Residue changes in an antibody Fv designed against a bacterial transferase

The target is a bacterial transferase, or possibly one domain of it: MLISNEPVVGNRVTVGHNAALYGCKIEDGVLIRMRAIILNGLIISRDSLVGAGRLLMRGTIIPARSLVLG

The starting Fv has a heavy chain (HC) and a light chain (LC), each numbered sequentially: VH: EVQLVESGGGLVQPGGSLRLSCAASGFTIDEVHIHWVRQAPGKGLEWVARITLWSGTIRYADSVKGRFTISADTSKNTAYLQMNSLRAEDTAVYYCSRIEGGETPGSGVWGQGTLVTVSS VL: DIQMTQSPSSLSASVGDRVTITCRASQDISSRLAWYQQKPGKAPKLLIYSASNLQSGVPSRFSGSRSGTDFTLTISSLQPEDFATYYCQQDYDDPYTFGQGTKVEIK

Folding the sequences together gives this model.
């Protein structure tokens, strides 16, 4: 059985150096800072910011315009 | 300390223009959302506009769309609200705010407001 | 636009009373609701974010809860400094609409 690690990435998304995006959905206008890790099945909703080095746990839906700092 | 300070309010005639400034200190505006919210005398709060600094996304309330323009200059750490074609119903105290929803603890920084009076 | 229906519009209470204020959203907004306190001549002050999270520096007598599209602010034991106007605001989608406010007055 194969598990997809392909992310779906929207428009105007910025991904910092060494960030790891697995099979997640990244909506428009999201900023992913360096070294953040976004696991499979996560949705990062539009205009959100994920802070540097953040590990987002599976099963989390990040609502629009969220600042997930860390 | 984290602060927002509004300026530029005053008395203006209907049809006139005014530019408000929102100067931030203690944080940089390039990784936040900046909002304008207004409050007419004796009335409740009304959201006016938002700018998301990293994506450039801008949104307006229907009541101001086409007349007001929100902008920012990150080199000056300042957001702006250009108000054109002003009407009596635009009379209010205008606040700028760092309104952050979702999982953003500790947000909710507001300035003290600047009064705009539109009167003939 | 998401309408926030806040009730009551005013109430009178005594020091020590338990006070509840409610907001109903016109659609699902998840937990994207904030509660503000405003005193005359002052900017709004954030009390509760994300429906139930207490802002730093806000007394623990304030609490927020959600049931579907119904949101409640509770003051467990009203203090003299709590006489103010309270607003809910949704931040789920633009425009970030407010409730009309609840004025809490001394009895």
């Amino acid at each position: 059985m194969l598990i997809s690690n392909e992310p779906v990435v929207g428009n105007r998304v910025t991904v910092g150096h060494n960030a790891a995006l697995y099979g997640c959905k990244i909506e428009d206008g999201v900023l992913i800072r360096m070294r953040a890790i976004i696991l499979n099945g996560l949705i990062i909703s539009r205009d959100s910011l994920v802070g540097a080095g953040r590990l987002l746990m599976r099963g989390t839906i990040i609502p629009a315009r969220s600042l997930v700092l860390g | 300390e984290v602060q927002l300070v509004e300026s530029g309010g005053g008395l203006v005639q209907p049809g006139g223009s005014l530019r408000l400034s929102c100067a931030a200190s203690g944080f940089t505006i390039d990784e936040v959302h900046i909002h304008w919210v207004r409050q007419a005398p004796g009335k409740g709060l009304e959201w006016v506009a938002r700018i998301t600094l990293w994506s450039g996304t801008i949104r307006y309330a229907d009541s101001v769309k086409g007349r007001f323009t929100i902008s920012a200059d990150t080199s000056k750490n300042t957001a702006y609200l250009q108000m054109n074609s002003l009407r009596a119903e635009d009379t209010a105290v205008y606040y700028c705010s760092r309104i952050e929803g979702g999982e953003t603890p500790g947000s909710g920084v507001w300035g003290q407001g600047t009064l705009v009076t539109v009167s003939s | 636009d998401i309408q926030m229906t806040q009730s009551p519009s005013s109430l009178s209470a005594s020091v020590g009373d338990r006070v509840t204020i409610t907001c109903r959203a016109s659609q699902d907004i998840s937990s994207r609701l904030a509660w503000y306190q405003q005193k005359p001549g002052k900017a709004p002050k954030l009390l509760i974010y994300s429906a139930s999270n207490l802002q730093s520096g806000v007394p623990s007598r304030f609490s927020g809860s959600r049931s579907g599209t119904d949101f409640t602010l509770t003051i467990s034991s009203l203090q003299p400094e709590d006489f103010a106007t309270y607003y809910c605001q949704q931040d789920y989608d633009d425009p970030y609409t407010f409730g009309q406010g609840t004025k809490v007055e001394i009895k």

All structures and outcomes described here are computational predictions about the interface, not measurements.

Round 1 changes HC glutamate 31 to aspartate. The glutamate forms a salt bridge with target Arg33 and rests against target Leu49. Computed binding is essentially unchanged, so the starting Fv remains the working design. The shorter acid keeps both contacts, suggesting that either length serves here, and LC Asp94 gains a salt bridge to target Arg65.

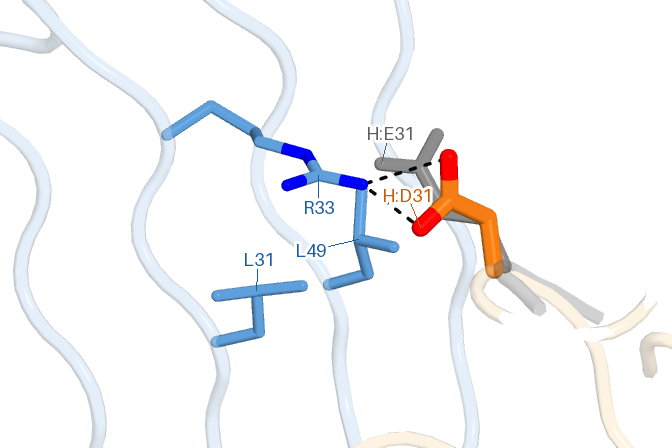
HC glutamate 31 to aspartate, with the old side chain gray, the new one orange, and target Leu31, Arg33 and Leu49 blue. Throughout, dashed lines are the polar contacts of just the one model drawn; the discussion ignores those that don't recur across predictions.

Round 2 changes HC valine 32 to threonine, HC tryptophan 54 to phenylalanine and LC tyrosine 92 to serine. The valine grazes target Leu67, and the tyrosine backbone hydrogen-bonds to target Arg65. The tryptophan covers target Leu31, Asp47, Ser48, Leu49 and Leu67 and hydrogen-bonds to the target Gly29 backbone. The variant is predicted to bind more tightly and becomes the working design. HC Phe54 covers the same largely hydrophobic patch without the hydrogen bond, and contacts gained elsewhere include a bond from HC Thr57 to target Arg12. No single change can be credited.

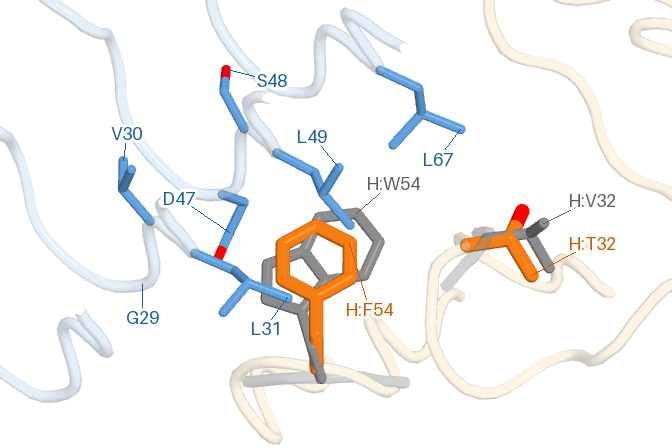
HC tryptophan 54 to phenylalanine and valine 32 to threonine, with target Gly29, Leu31, Asp47, Leu49 and Leu67.

Round 3 changes HC proline 105 to alanine, at a position with no lasting target contact. Computed binding goes down, and the proline stays. The alanine makes no contact either, but HC Glu100 loses its salt bridge to target Arg65 and meets target Leu67 instead. The rigid proline may help shape this loop.

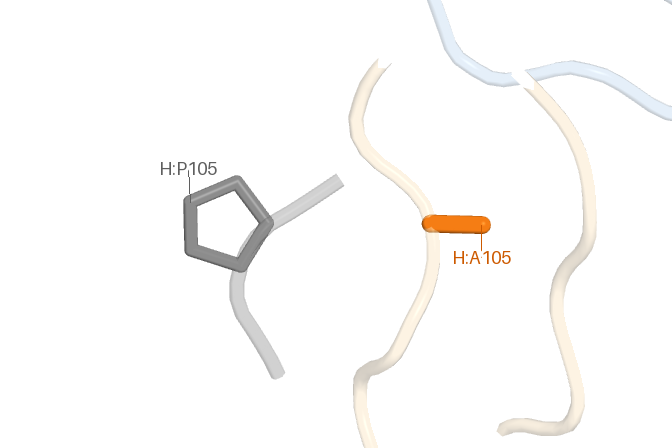
HC proline 105 to alanine, with the earlier binder overlaid on the new pose.

Round 4 changes HC serine 55 to glycine, LC serine 31 to asparagine, LC asparagine 53 to threonine and LC proline 95 to tyrosine. Of these, only HC Ser55 engages the target, touching Gly29 and hydrogen-bonding to Asp47. The variant outperforms the working design in silico, and all four changes are kept. The glycine backbone bonds to target Arg12, and LC Asp94 gains a salt bridge to target Arg46, while HC Glu100 leaves target Arg65. The new polar contacts may explain the gain, though the changes are not tested separately.

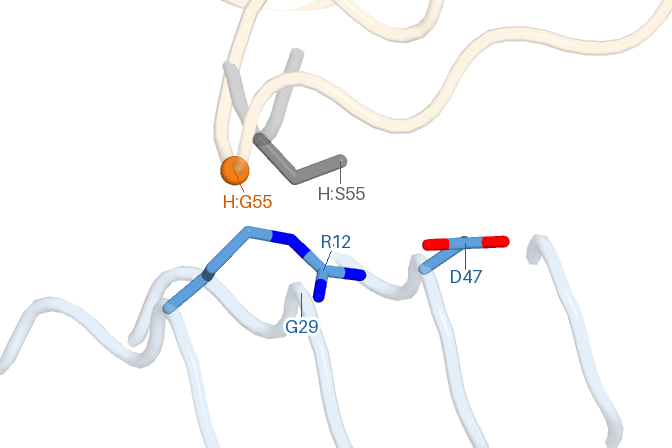
HC serine 55 to glycine, with target Arg12, Gly29 and Asp47.

Round 5 changes HC histidine 33 to serine, HC phenylalanine 54 to proline, LC arginine 32 to serine and LC aspartate 93 to asparagine. On the target, the histidine contacts Asp47, Arg65 and Leu67, the phenylalanine covers the leucine patch, the arginine bonds to the Ala64 backbone, and the aspartate brushes Arg65. By the model, this variant is far less likely to bind, and it is discarded. It cannot be placed reliably on the target, plausibly because two central rings are removed together.

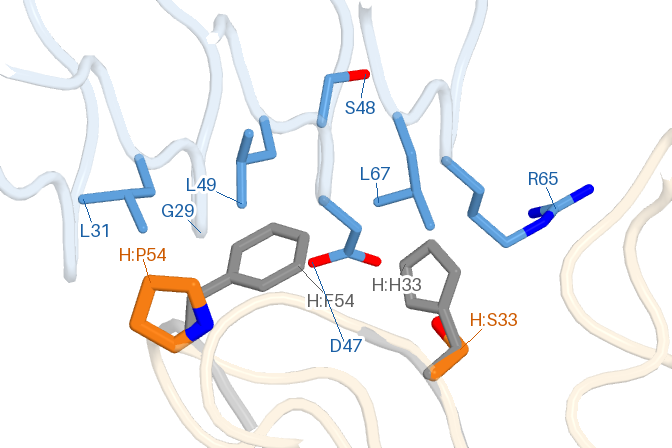
HC phenylalanine 54 to proline and histidine 33 to serine, overlaid on the earlier pose with target Leu31, Asp47, Leu49, Arg65 and Leu67.

Round 6 changes HC threonine 52 to leucine and LC serine 92 to aspartate. The threonine now has no stable contact, and the serine only grazes target Arg65. Computed binding falls sharply, and neither change is kept. No reliable complex emerges, so crowding by the larger leucine near target Asp47 is only one possible cause.

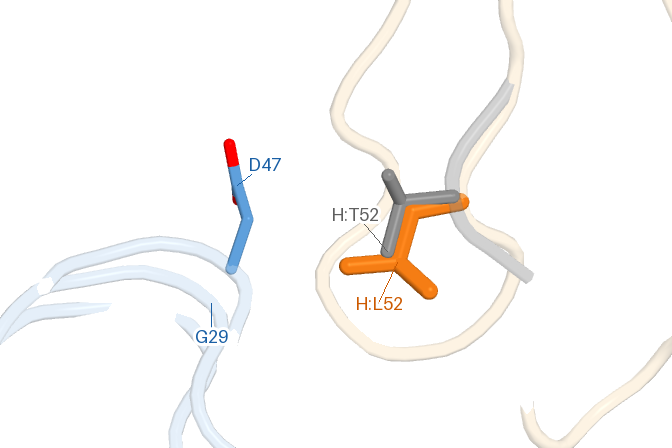
HC threonine 52 to leucine, overlaid on the earlier pose with target Gly29 and Asp47.

Round 7 changes HC glycine 55 to proline, HC arginine 98 to threonine, LC arginine 32 to glutamine and LC tyrosine 96 to arginine. In that order, the old residues bond to target Arg12, brush target Leu67, bond to target Ala64 and hold target Arg65. The variant is predicted to bind much more weakly and is dropped. Its placement is uncertain, but proline could distort the backbone beside target Arg12, and the new arginine could repel target Arg65.

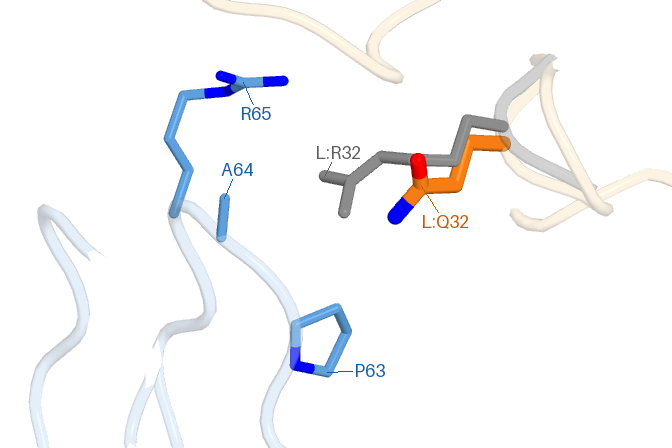
LC arginine 32 to glutamine, overlaid on the earlier pose with target Pro63, Ala64 and Arg65.

Round 8 changes HC serine 107 to leucine, where the serine has no persistent target contact. Computed binding goes up, and the leucine joins the working design. It also stays clear of the target, but HC Ile99 now lies against target Leu67, and HC His33 moves its hydrogen bond from the backbone of target Arg65 to that of Asp47. The benefit is probably indirect, through loop positioning.

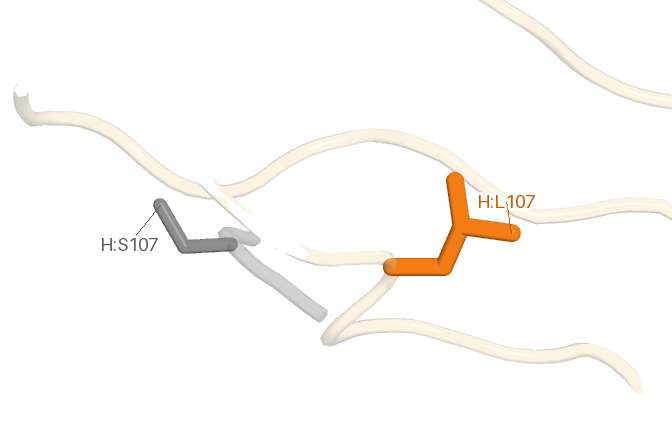
HC serine 107 to leucine, with the earlier binder overlaid on the new pose.

Round 9 changes HC threonine 28 to serine, another position without regular target contact. Predicted binding holds level, and the threonine is retained. The serine adds no contact, consistent with the lost methyl group lying outside the interface.

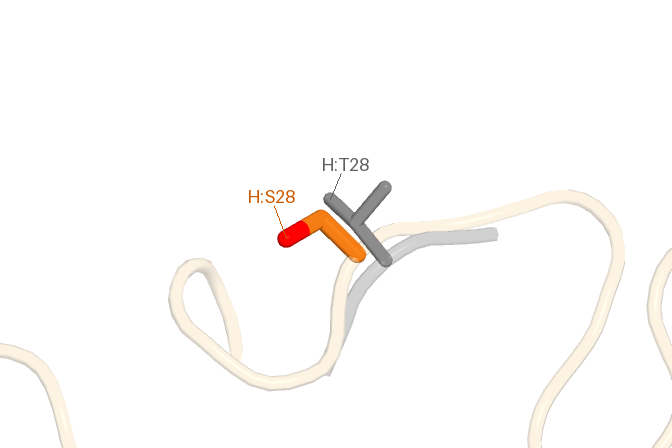
HC threonine 28 to serine, with no target residue near enough to draw.

Round 10 changes HC threonine 32 to valine, HC glycine 102 to threonine, HC glutamate 103 to isoleucine and LC aspartate 94 to glutamate. HC Thr32 grazes target Leu67, and HC Gly102 pairs with it backbone to backbone. HC Glu103 touches target Pro63, while LC Asp94 forms salt bridges with target Arg46 and Arg65. The variant badly underperforms in silico and is set aside. Without a dependable structure the cause is unclear, although a longer acid might fit poorly between the arginines.

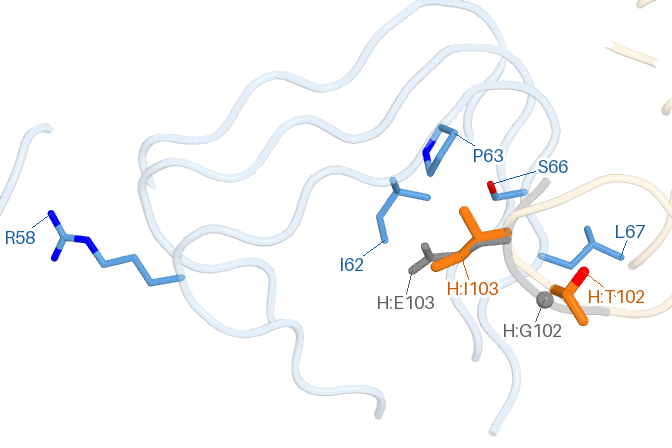
HC glutamate 103 to isoleucine and glycine 102 to threonine, with target Ile62, Pro63, Ser66 and Leu67.

Round 11 repeats HC glycine 102 to threonine and HC glutamate 103 to isoleucine, now with HC threonine 57 to serine. HC Thr57 hydrogen-bonds to target Arg12 and Asp47 and lies against the latter. The variant is predicted to bind more weakly and is not adopted. HC Thr102 keeps the backbone pairing and HC Ile103 touches target Ile62 and Pro63, but HC Ser57 retains only the bond to Asp47, which may explain the decline. Because a complex still forms in the model, the two repeated changes alone probably do not account for round 10.

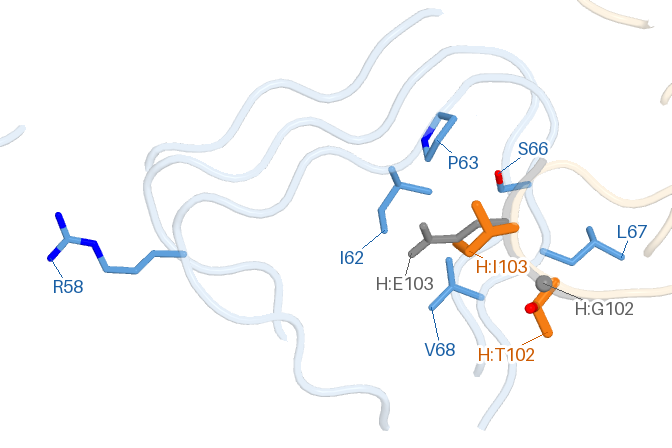
HC glutamate 103 to isoleucine and glycine 102 to threonine, with target Ile62, Pro63, Leu67 and Val68.

Round 12 changes only HC phenylalanine 54 to isoleucine. The ring spans target Leu31, Asp47, Ser48, Leu49 and Leu67. Computed binding drops steeply, so the phenylalanine stays. Isoleucine reaches just Leu31. Hydrophobicity alone appears insufficient on this patch, which a broad, flat ring covers better than a branched chain.

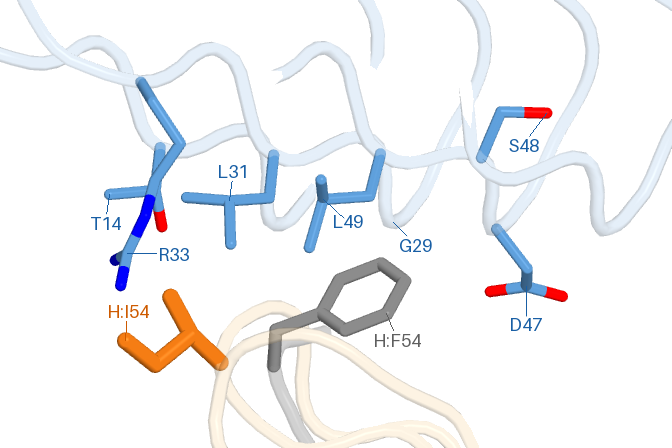
HC phenylalanine 54 to isoleucine, with target Leu31, Asp47, Ser48 and Leu49.

Round 13 changes HC isoleucine 99 to serine and HC threonine 104 to glycine. The isoleucine rests on target Leu67, while the threonine touches target Pro63 and bonds through its backbone to target Ser66. By the model, the variant is about as likely to bind as the working design, which stands. The serine only brushes Leu67 and the glycine loses contact, but HC His33 returns to target Leu67 and the Arg65 backbone, perhaps compensating.

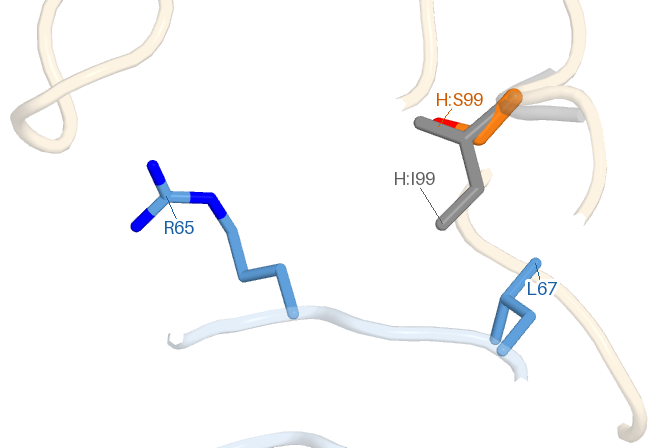
HC isoleucine 99 to serine, with target Arg65 and Leu67.

Round 14 pairs HC threonine 104 to glycine with LC tyrosine 96 to threonine. The tyrosine lies against target Arg65 and hydrogen-bonds to it. Computed binding hardly moves, and neither change is carried forward. This time the glycine keeps the backbone bond to target Ser66. LC Thr96 makes no stable contact, while LC Asp94 adds contact with target Arg46, so the tyrosine seems dispensable in this setting.

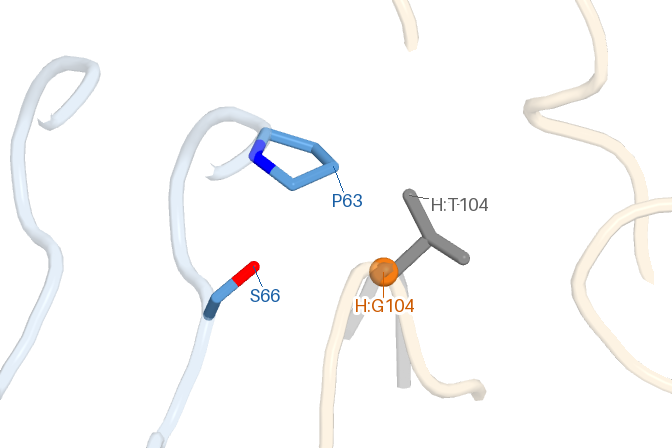
HC threonine 104 to glycine, with target Pro63 and Ser66.

Round 15 combines HC threonine 28 to serine with HC isoleucine 99 to serine. Only the isoleucine touches the target, at Leu67. The variant is predicted to bind more tightly and becomes the working design. As in round 13, HC Ser99 makes only slight contact, and HC His33 regains target Leu67 and the Arg65 backbone. The smaller residue may give the histidine room, but neither change brought a gain in its earlier round, and the contacts do not fully explain this one.

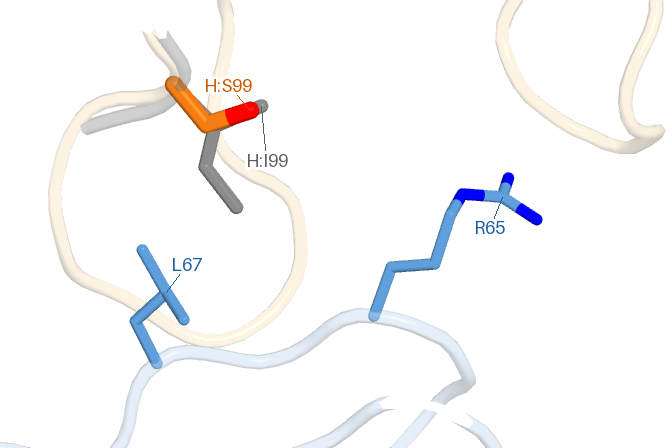
HC isoleucine 99 to serine, beside target Arg65 and Leu67.

Round 16 changes LC aspartate 91 to leucine, LC aspartate 94 to phenylalanine and LC tyrosine 96 to proline. All three old residues engage target Arg65, and LC Asp94 also pairs with target Arg46. The model finds the variant far less likely to bind, and it is rejected. No trustworthy arrangement is found, probably in part because acids facing a positively charged surface are lost.

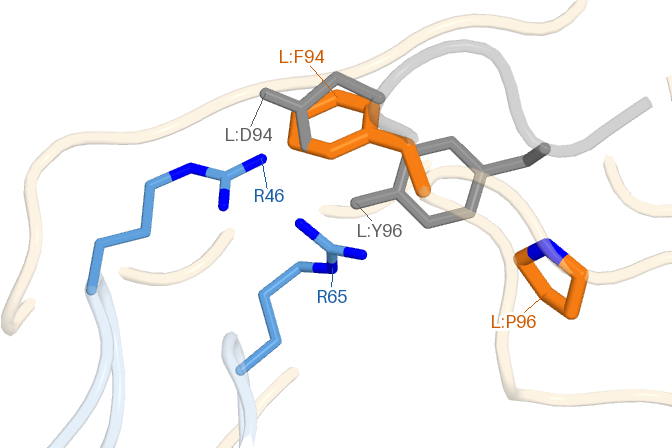
LC aspartate 94 to phenylalanine and tyrosine 96 to proline, with target Arg46 and Arg65.

Round 17 changes HC threonine 52 to tyrosine, LC arginine 32 to threonine and LC tyrosine 96 to phenylalanine. The old residues respectively graze target Asp47, bond to the target Ala64 backbone and hold target Arg65. In silico the variant underperforms by a wide margin, and it is not kept. Its binding mode is unresolved. Since round 14 tolerates the loss of LC Tyr96, bulk at HC position 52 or removal of LC Arg32 is the likelier cause.

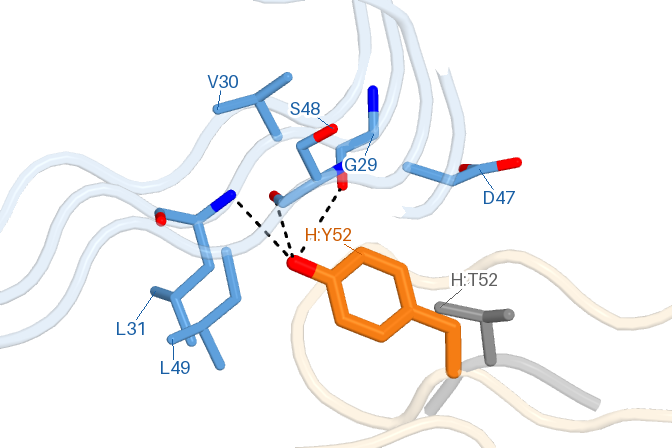
HC threonine 52 to tyrosine, with target Gly29, Leu31, Asp47 and Leu49.

Round 18 changes HC arginine 50 to lysine, HC phenylalanine 54 to tyrosine and HC glycine 55 to aspartate. The arginine forms a salt bridge with target Asp47 and lies against target Arg65, the phenylalanine covers the leucine patch, and the glycine bonds to target Arg12. Computed binding goes down greatly, and the working design is unchanged. The model gives no dependable complex. A new acid near target Asp47, an altered salt bridge or a hydroxyl among the leucines could each contribute.

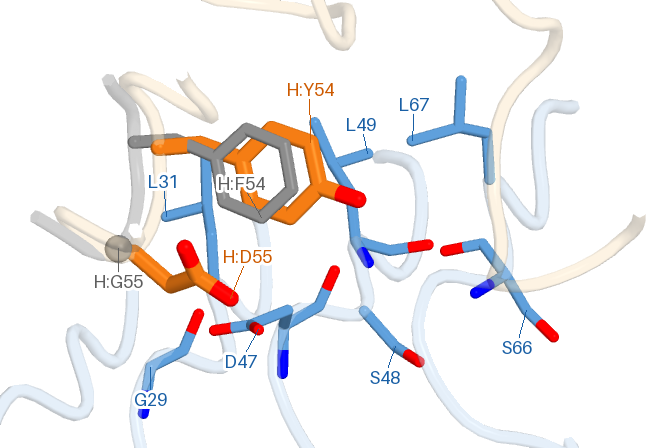
HC phenylalanine 54 to tyrosine and glycine 55 to aspartate, overlaid on the earlier pose with target Gly29, Leu31, Asp47, Leu49 and Leu67.

The best design is that of round 15, which also carries the changes from rounds 2, 4 and 8 and is predicted to bind far more tightly than the starting Fv: VH: EVQLVESGGGLVQPGGSLRLSCAASGFSIDETHIHWVRQAPGKGLEWVARITLFGGTIRYADSVKGRFTISADTSKNTAYLQMNSLRAEDTAVYYCSRSEGGETPGLGVWGQGTLVTVSS VL: DIQMTQSPSSLSASVGDRVTITCRASQDISNRLAWYQQKPGKAPKLLIYSASTLQSGVPSRFSGSRSGTDFTLTISSLQPEDFATYYCQQDSDDYYTFGQGTKVEIK

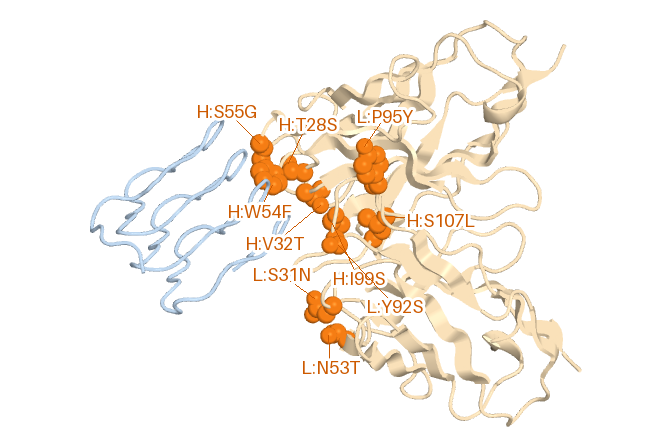
The final complex, with the target pale blue, the binder pale orange and side chains that differ from the start as orange spheres.

The predictions favor a broad hydrophobic ring at HC position 54, with phenylalanine the best supported, over target Leu31, Leu49 and Leu67. Beside it, they favor surrounding target Asp47 with the positive charge of HC Arg50, the hydroxyl of HC Thr57 and the ring of HC His33, while HC Gly55 and Thr57 bond to target Arg12. Acids meet the other target arginines, with LC Asp94 at Arg46 and Arg65 and either glutamate or aspartate at HC position 31 facing Arg33. LC Arg32 and the backbone of HC position 102 bond to the target main chain at Ala64 and Leu67. Away from direct contact, HC Pro105 and Leu107 are preferred, probably for loop shape.

The clearest things to avoid are isoleucine at HC position 54 and alanine at HC position 105, each tested alone. The predictions also disfavor bulk at HC position 52, proline or aspartate at HC position 55, and replacement of LC Arg32 or Asp94, although that evidence comes only from combined changes.